# Pairing a minibinder with a strand of prophage minor tail protein Z

An exposed β-strand poses two chemical problems: its backbone needs hydrogen-bond partners, and the side chains around it need neighbours of suitable size and polarity. In prophage minor tail protein Z (GPZ) from Methylobacterium, such a strand carries arginines and lies beside hydrophobic helices. All structures and binding outcomes here are computed, and none has been measured.

Target sequence: MLNITAQTAGLREMMQPLAAFGERLPNAQANVLNRMLTKTRSAVVPALVKQTGLTRRIIDKAVRPYRASPQNPRVMLITRGGEVSFRYFGAHEVAGGVAATVRGKADFVEGGFRRSGPRGRRQMVSKLNGQVYVNVDGGRWRGKIMKEKSGVFIPYELVSGQTAATFNRMVETDLLAEVEREMARLLPTGGR

Starting 63-residue minibinder: MKKIYASPILIKKKKGIEAVLLLKFSKEDKLLTKEDIKAINKVRGDEDEVEEVEVIGAPVIIQ

Predicted structure:
Amino acid sequence: MLNITAQTAGLREMMQPLAAFGERLPNAQANVLNRMLTKTRSAVVPALVKQTGLTRRIIDKAVRPYRASPQNPRVMLITRGGEVSFRYFGAHEVAGGVAATVRGKADFVEGGFRRSGPRGRRQMVSKLNGQVYVNVDGGRWRGKIMKEKSGVFIPYELVSGQTAATFNRMVETDLLAEVEREMARLLPTGGR
Amino acid sequence: MKKIYASPILIKKKKGIEAVLLLKFSKEDKLLTKEDIKAINKVRGDEDEVEEVEVIGAPVIIQ
Repeated sequence: MLNITAQTAGLREMMQPLAAFGERLPNAQANVLNRMLTKTRSAVVPALVKQTGLTRRIIDKAVRPYRASPQNPRVMLITRGGEVSFRYFGAHEVAGGVAATVRGKADFVEGGFRRSGPRGRRQMVSKLNGQVYVNVDGGRWRGKIMKEKSGVFIPYELVSGQTAATFNRMVETDLLAEVEREMARLLPTGGR
Repeated sequence: MKKIYASPILIKKKKGIEAVLLLKFSKEDKLLTKEDIKAINKVRGDEDEVEEVEVIGAPVIIQ
């Protein structure tokens, strides 16, 4: 059983560098996590774009990565915010209101408007910042208005649907592989 | 290393809602520590009062 003796010597050689591995473990953990952060963000952002109907640019800005360090072996993708304005879903005035596309589906705000002023001089009002509004006082030209919102909250979307499934799948399929890859980089090859 | 935690987390605060996709190596047997909350709040640059934390689904734990 000559192979058993040689394999035993190789294991001893691995154990010695592994004993010194403790000083490098925090860096290795951070490397694994930061690679996973990149992979998960690259998968999560497109999934969230498809799920919400928001542009890649908006989602990129909304979903912020937080990297690991040897002292803080944690990565996060963080988003916050309230209900997203209808403006961000391709809102445009049509007869009878404002049309948009929310979550990939056509949507309509009856009585909605983005422009104001007398007929023939309707223009975007800078004070309204391009938002979609409706009159709440029976349509009076100078009555109260209210901003229309989409029903989409990016935080809720991040932790639901296909976006959340993508995150869980990436962890289940890729995390162990990245751990093994990092360990292999730091360990001497057997018998060498 | 004892555990690896991976979980979507929803955090409700007085001023709004945050969501976190969290992945970490843990020295403690806690999914969410004071240090984790502090890191999450650092993105805002303030400390908002946390009203509710909801862990979405079962944490993925790998030894």

The binder's second strand pairs with the target backbone between Pro73 and Gly81. Its first and third strands meet the target's helices, while its own helix lies against target Tyr66, Arg74 and Met76. Each trial modifies the parent, meaning the best design so far. Substitutions are always in the binder, and target residues are labelled as such.

## The paired strand and its flanks

Trial 1 combines Leu22Met with Arg44Phe and scores above the parent. Arg44, in a loop, places a positive charge near target Arg80. Phenylalanine removes that charge and rests against target Arg64, Ile78, Thr79 and Arg80. On the second strand, Met22 keeps leucine's contact with target Arg74 and adds target Met76. Reduced repulsion and broader packing may both help, and both substitutions carry forward.

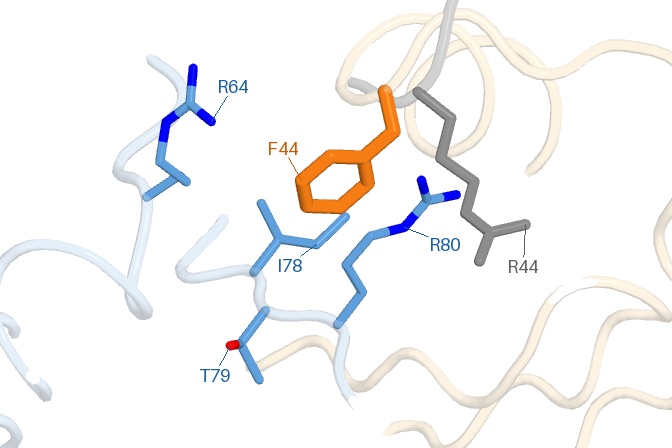
Arg44Phe, with the old side chain gray, the new one orange, and target Arg64, Ile78, Thr79 and Arg80 blue. The close-ups each come from a single predicted structure, whose polar contacts are dashed; a bond that most other predictions lack is treated as absent in the text.

Trial 2, Glu18Asp with Ala19Tyr, gives a far poorer predicted binder and is discarded. The shorter Asp18 loses the salt bridge to target Arg80. Ala19 sits against target Pro155, Leu158 and Val159, whereas tyrosine trades target Leu158 for Tyr156. The binder shifts and Ile17 loses its backbone hydrogen bond to target Gly81. Crowding by the ring is plausible, though either substitution could contribute.

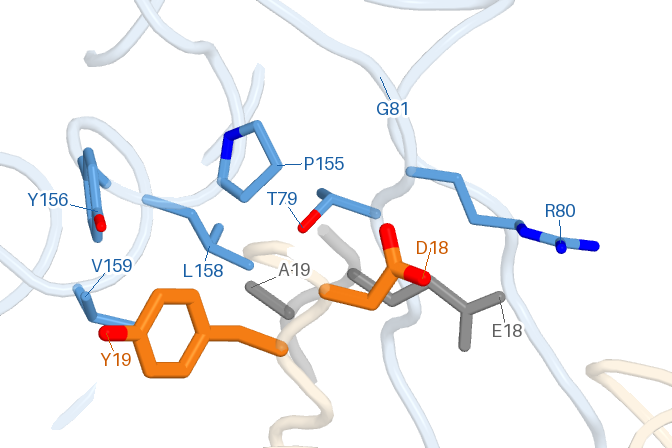
Ala19Tyr and Glu18Asp beside target Arg80, Pro155, Tyr156 and Leu158.

With Val20Trp and Leu21Val, trial 3 scores below the parent, which is retained. Trp20 meets target Met76 and Ile78, just as valine does. Val21 preserves the backbone bond to target Leu77 but lacks leucine's reach to target Val44 and Val159, so underfilling this hydrophobic space may account for the decline.

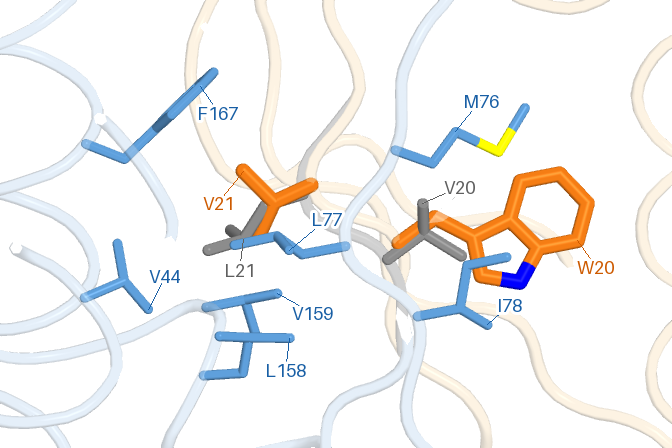
Leu21Val and Val20Trp among target Val44, Met76, Leu77, Ile78 and Phe167.

Trial 4 introduces Asp46Leu and Ile56Leu and scores about level with the parent. The loop gives up Asp46's salt bridge to target Arg80, and position 56 on the third strand now only grazes target Val159. Neither contact appears decisive, and neither substitution is kept.

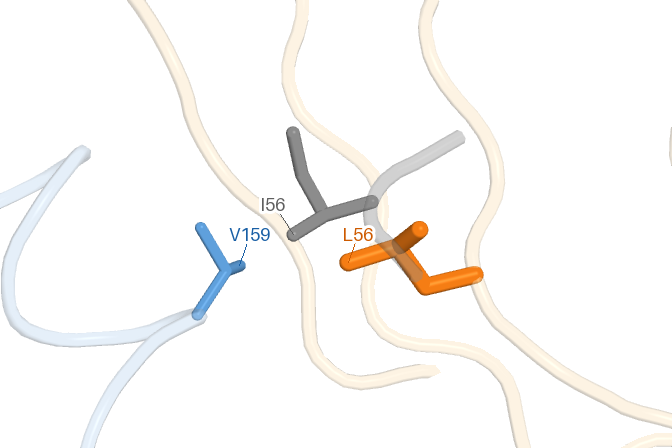
Ile56Leu next to target Val159.

Lys12Ser and Leu21Lys, in trial 5, score far below the parent and are dropped. Ser12 loses only a faint contact with target Tyr156. Lys21 keeps its backbone bond but loses target Val44 and Val159, and brings a charged side chain against target Leu158 and Phe167. Stripping water from that charge is the likely cost.

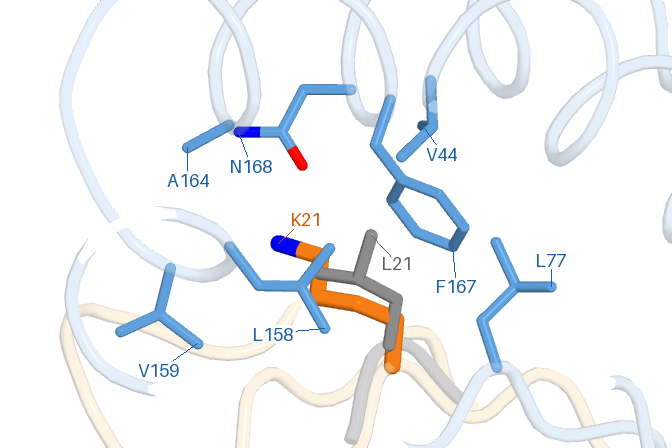
Leu21Lys with target Val44, Leu77, Leu158 and Phe167.

## The outer strands and the binder's helix

Trial 6 makes one substitution, Pro8Arg, and yields a better predicted binder. Proline, on the first strand, touches target Val159. Arginine also hydrogen-bonds to that residue's backbone and lies along target Ala164 and Phe167. Its long aliphatic stem and polar tip seem suited to this helix end, although the binder also shifts, so some benefit may be indirect. Arg8 joins the parent.

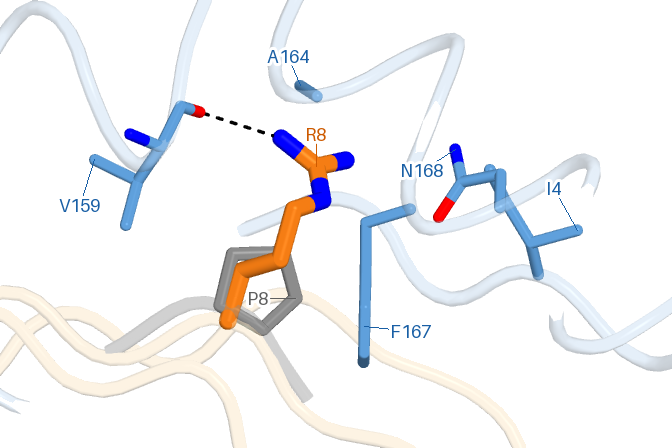
Pro8Arg near target Val159, Ala164 and Phe167.

In trial 7, Lys2Ile and Gln63Asn leave predicted binding about unchanged. Near one terminus, Ile2 exchanges a hydrogen bond to target Gln29 for a hydrophobic contact with target Leu18. At the other, Asn63 loses target Met15. These effects may be small or may cancel, and the parent stays.

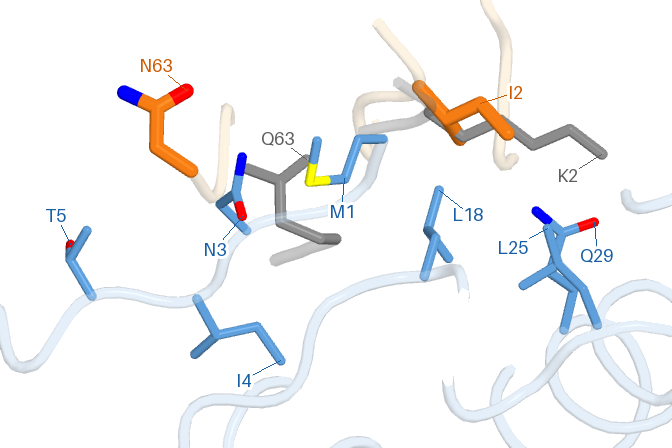
Lys2Ile and Gln63Asn with target residues including Leu18, Leu25 and Gln29.

Trial 8 pairs Leu10His with Val43Ile and roughly ties the parent. On the first strand, His10 retains target Tyr156 but loses target Pro155 and Val159. On the helix, the larger Ile43 adds target Met76 to its neighbours, target Tyr66 and Ile78. The gain may offset the loss, and neither substitution carries forward.

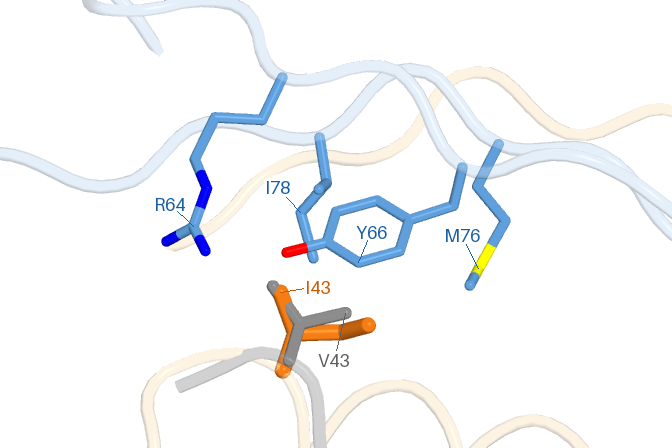
Val43Ile beside target Tyr66, Met76 and Ile78.

Ala19Gly and Ala39Leu, in trial 9, score about the same as the parent and are set aside. Glycine keeps the backbone bond to target Thr79 while giving up alanine's contacts with target Pro155 and Leu158. Leu39 presses more fully on target Arg74 from the helix. Alanine's methyl at position 19 looks dispensable, unless Leu39 compensates.

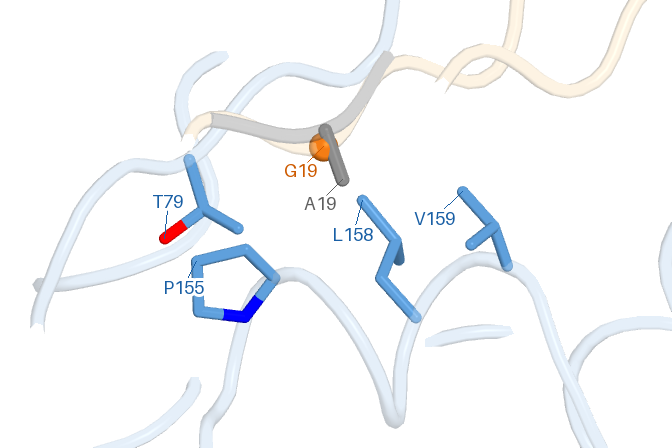
Ala19Gly near target Thr79, Pro155 and Leu158.

Trial 10, Leu10Ala with Lys12Ile, is a comparable predicted binder, so the parent stands. Leu10 covers target Pro155, Tyr156 and Val159, of which alanine reaches only the last. Ile12 covers this whole patch, where lysine meets only target Tyr156. The first strand can apparently supply the hydrophobic side chain from either position.

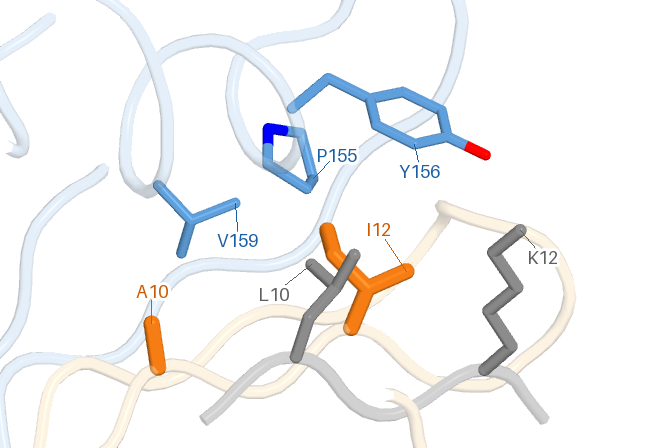
Leu10Ala and Lys12Ile by target Pro155, Tyr156 and Val159, with the old binder overlaid on the new pose.

Ile61Val, alone in trial 11, scores level with the parent and is not adopted. This third-strand position swaps side-chain contact with target Leu11 for a backbone hydrogen bond to target Met14, with no evident net benefit.

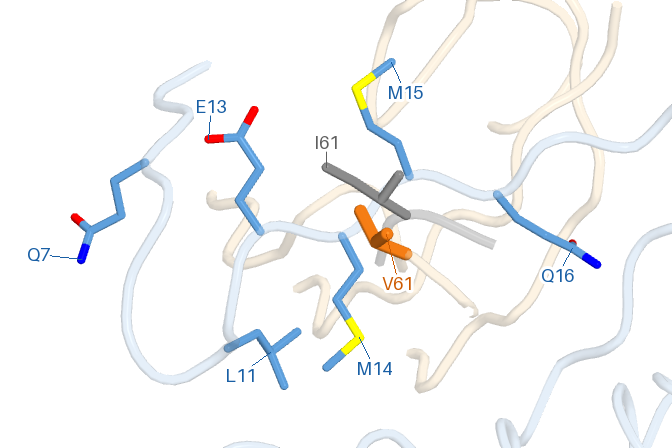
Ile61Val with target residues including Leu11 and Met14.

## Along the central strand and out to the termini

Trial 12 makes Leu23Phe, with little change in predicted binding. The ring keeps leucine's contacts with target Met36, Val75, Phe167 and Val171 and extends to target Thr40 and Leu175, while some contacts elsewhere lapse. This pocket seems to accept extra bulk without rewarding it, and Leu23 stays.

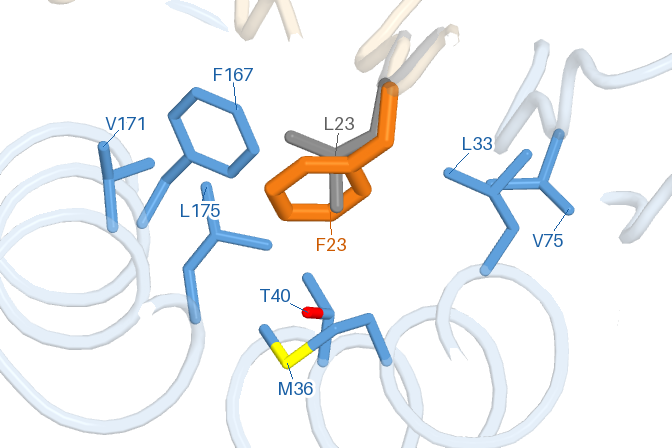
Leu23Phe among target Met36, Thr40, Val75, Phe167 and Leu175.

Trial 13 combines Ala19Lys and Ile62Leu and scores far below the parent. Like tyrosine earlier, Lys19 leaves target Leu158 and meets target Tyr156. Leu62 loses isoleucine's contacts with target Leu175 and Leu176, and Arg8 loses its hydrogen bond to target Val159. This trial cannot divide the cost between the substitutions, and both are discarded.

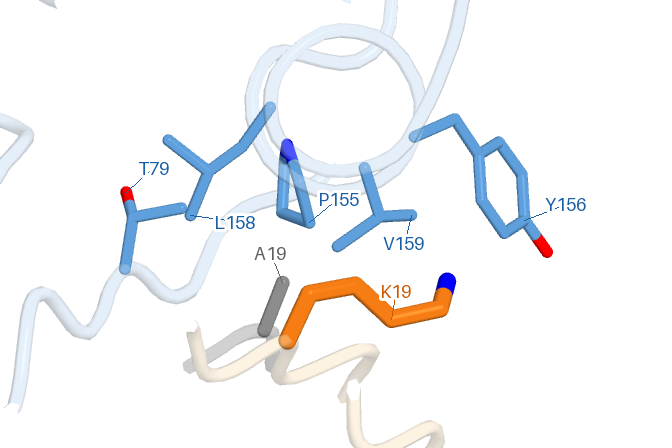
Ala19Lys beside target Pro155, Tyr156, Leu158 and Val159.

Lys2Ile with Pro59Ser, in trial 14, gives a better predicted binder and becomes the parent. Ile2 loses the hydrogen bond to target Gln29, merely brushing that residue and target Leu25. On the third strand, Ser59 gives up proline's faint contacts with target Ile4 and Thr5. Elsewhere, Phe25 gains target Val32 and Ile56 gains target Val159. The local contacts do not explain the improvement, and Lys2Ile brings none in its trial 7 pairing.

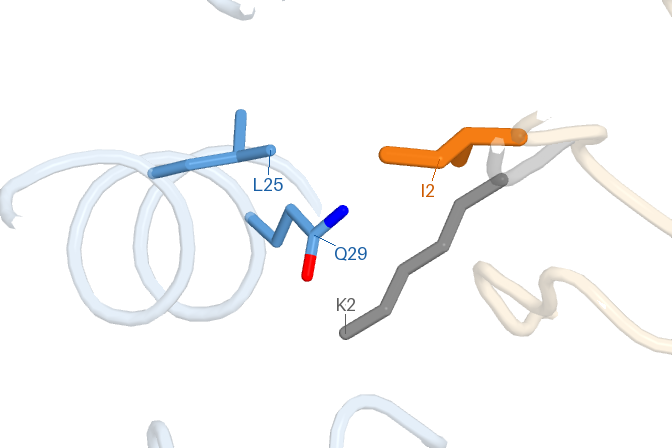
Lys2Ile near target Leu25 and Gln29.

In trial 15, Ala19Asn and Val43Ile score below the parent and are not kept. Both positions retain their target neighbours, but Ala6, Arg8 and Leu21 lose target Phe167, Ala164 and Val44, respectively. Since Val43Ile is tolerated in trial 8, suspicion falls on the larger, polar asparagine in hydrophobic surroundings.

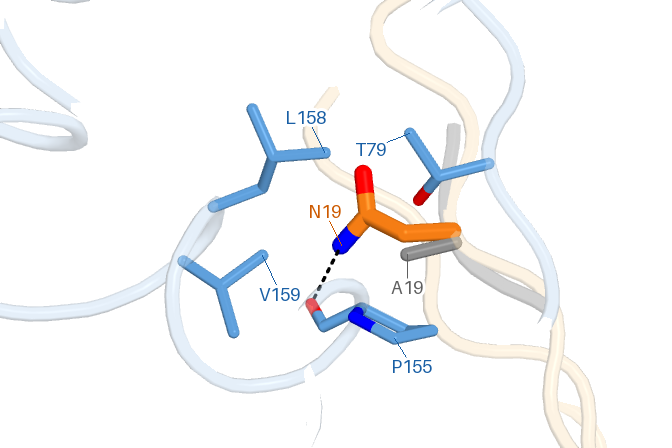
Ala19Asn with target Thr79, Pro155 and Leu158.

Trial 16 makes Ala19Lys alone, producing a far poorer predicted binder. The variant cannot be placed reliably on the target, so its contacts are unknown. Alanine's position against target Pro155 and Leu158 suggests little room for a long, charged side chain, consistent with the tyrosine, asparagine and glycine results. Ala19 stays.

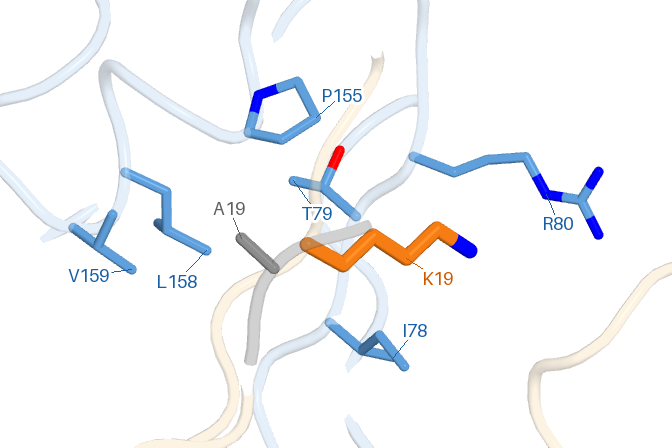
Ala19Lys overlaid on the parent's pose, near target Thr79, Pro155 and Leu158.

Ile62Ala, in trial 17, scores about even with the parent and is left out. In this parent, isoleucine only skims target Leu11 and Arg12, and alanine similarly skims target Thr8 and Leu11. There is probably little packing to lose.

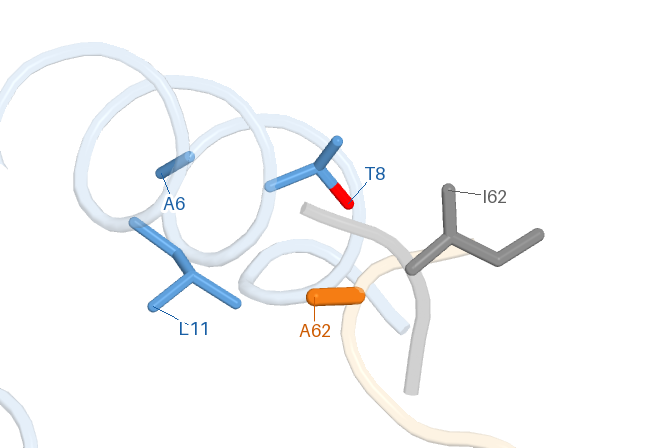
Ile62Ala near target Ala6, Thr8 and Leu11.

## The whole interface

The best design comes from trial 14 and carries Lys2Ile, Pro8Arg, Leu22Met, Arg44Phe and Pro59Ser. It scores far above the starting design, and its interface is predicted with confidence.

Final sequence: MIKIYASRILIKKKKGIEAVLMLKFSKEDKLLTKEDIKAINKVFGDEDEVEEVEVIGASVIIQ

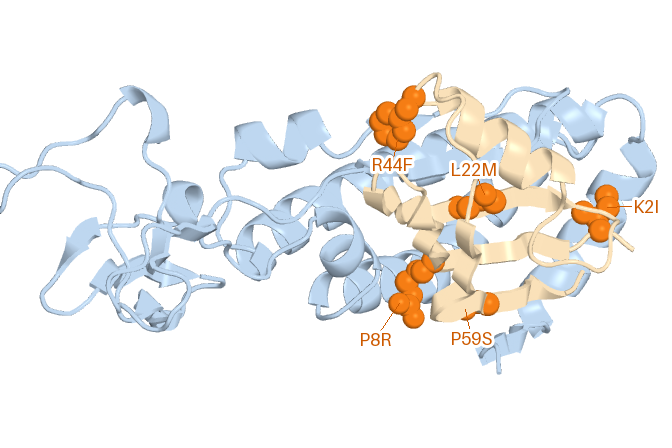
The final complex, with the target pale blue, the binder pale orange and side chains that differ from the start as orange spheres.

The predictions favor a central strand whose positions 17, 19, 21, 23 and 25 hydrogen-bond to the target backbone. They prefer a tiny residue at 19, alanine or possibly glycine, and leucine at 21, while 23 accepts leucine or phenylalanine. On the first strand, they favor arginine at 8 against target Val159 and accept hydrophobic cover for target Pro155 and Tyr156 from either 10 or 12. Phe44 and Met22 are favored as a pair, and the best design retains Glu18 and Asp36 opposite target Arg80 and Arg74.

The predictions argue most clearly against lysine at 19. Paired substitutions also caution against other residues larger than alanine there, and against shortening or charging the side chain at 21.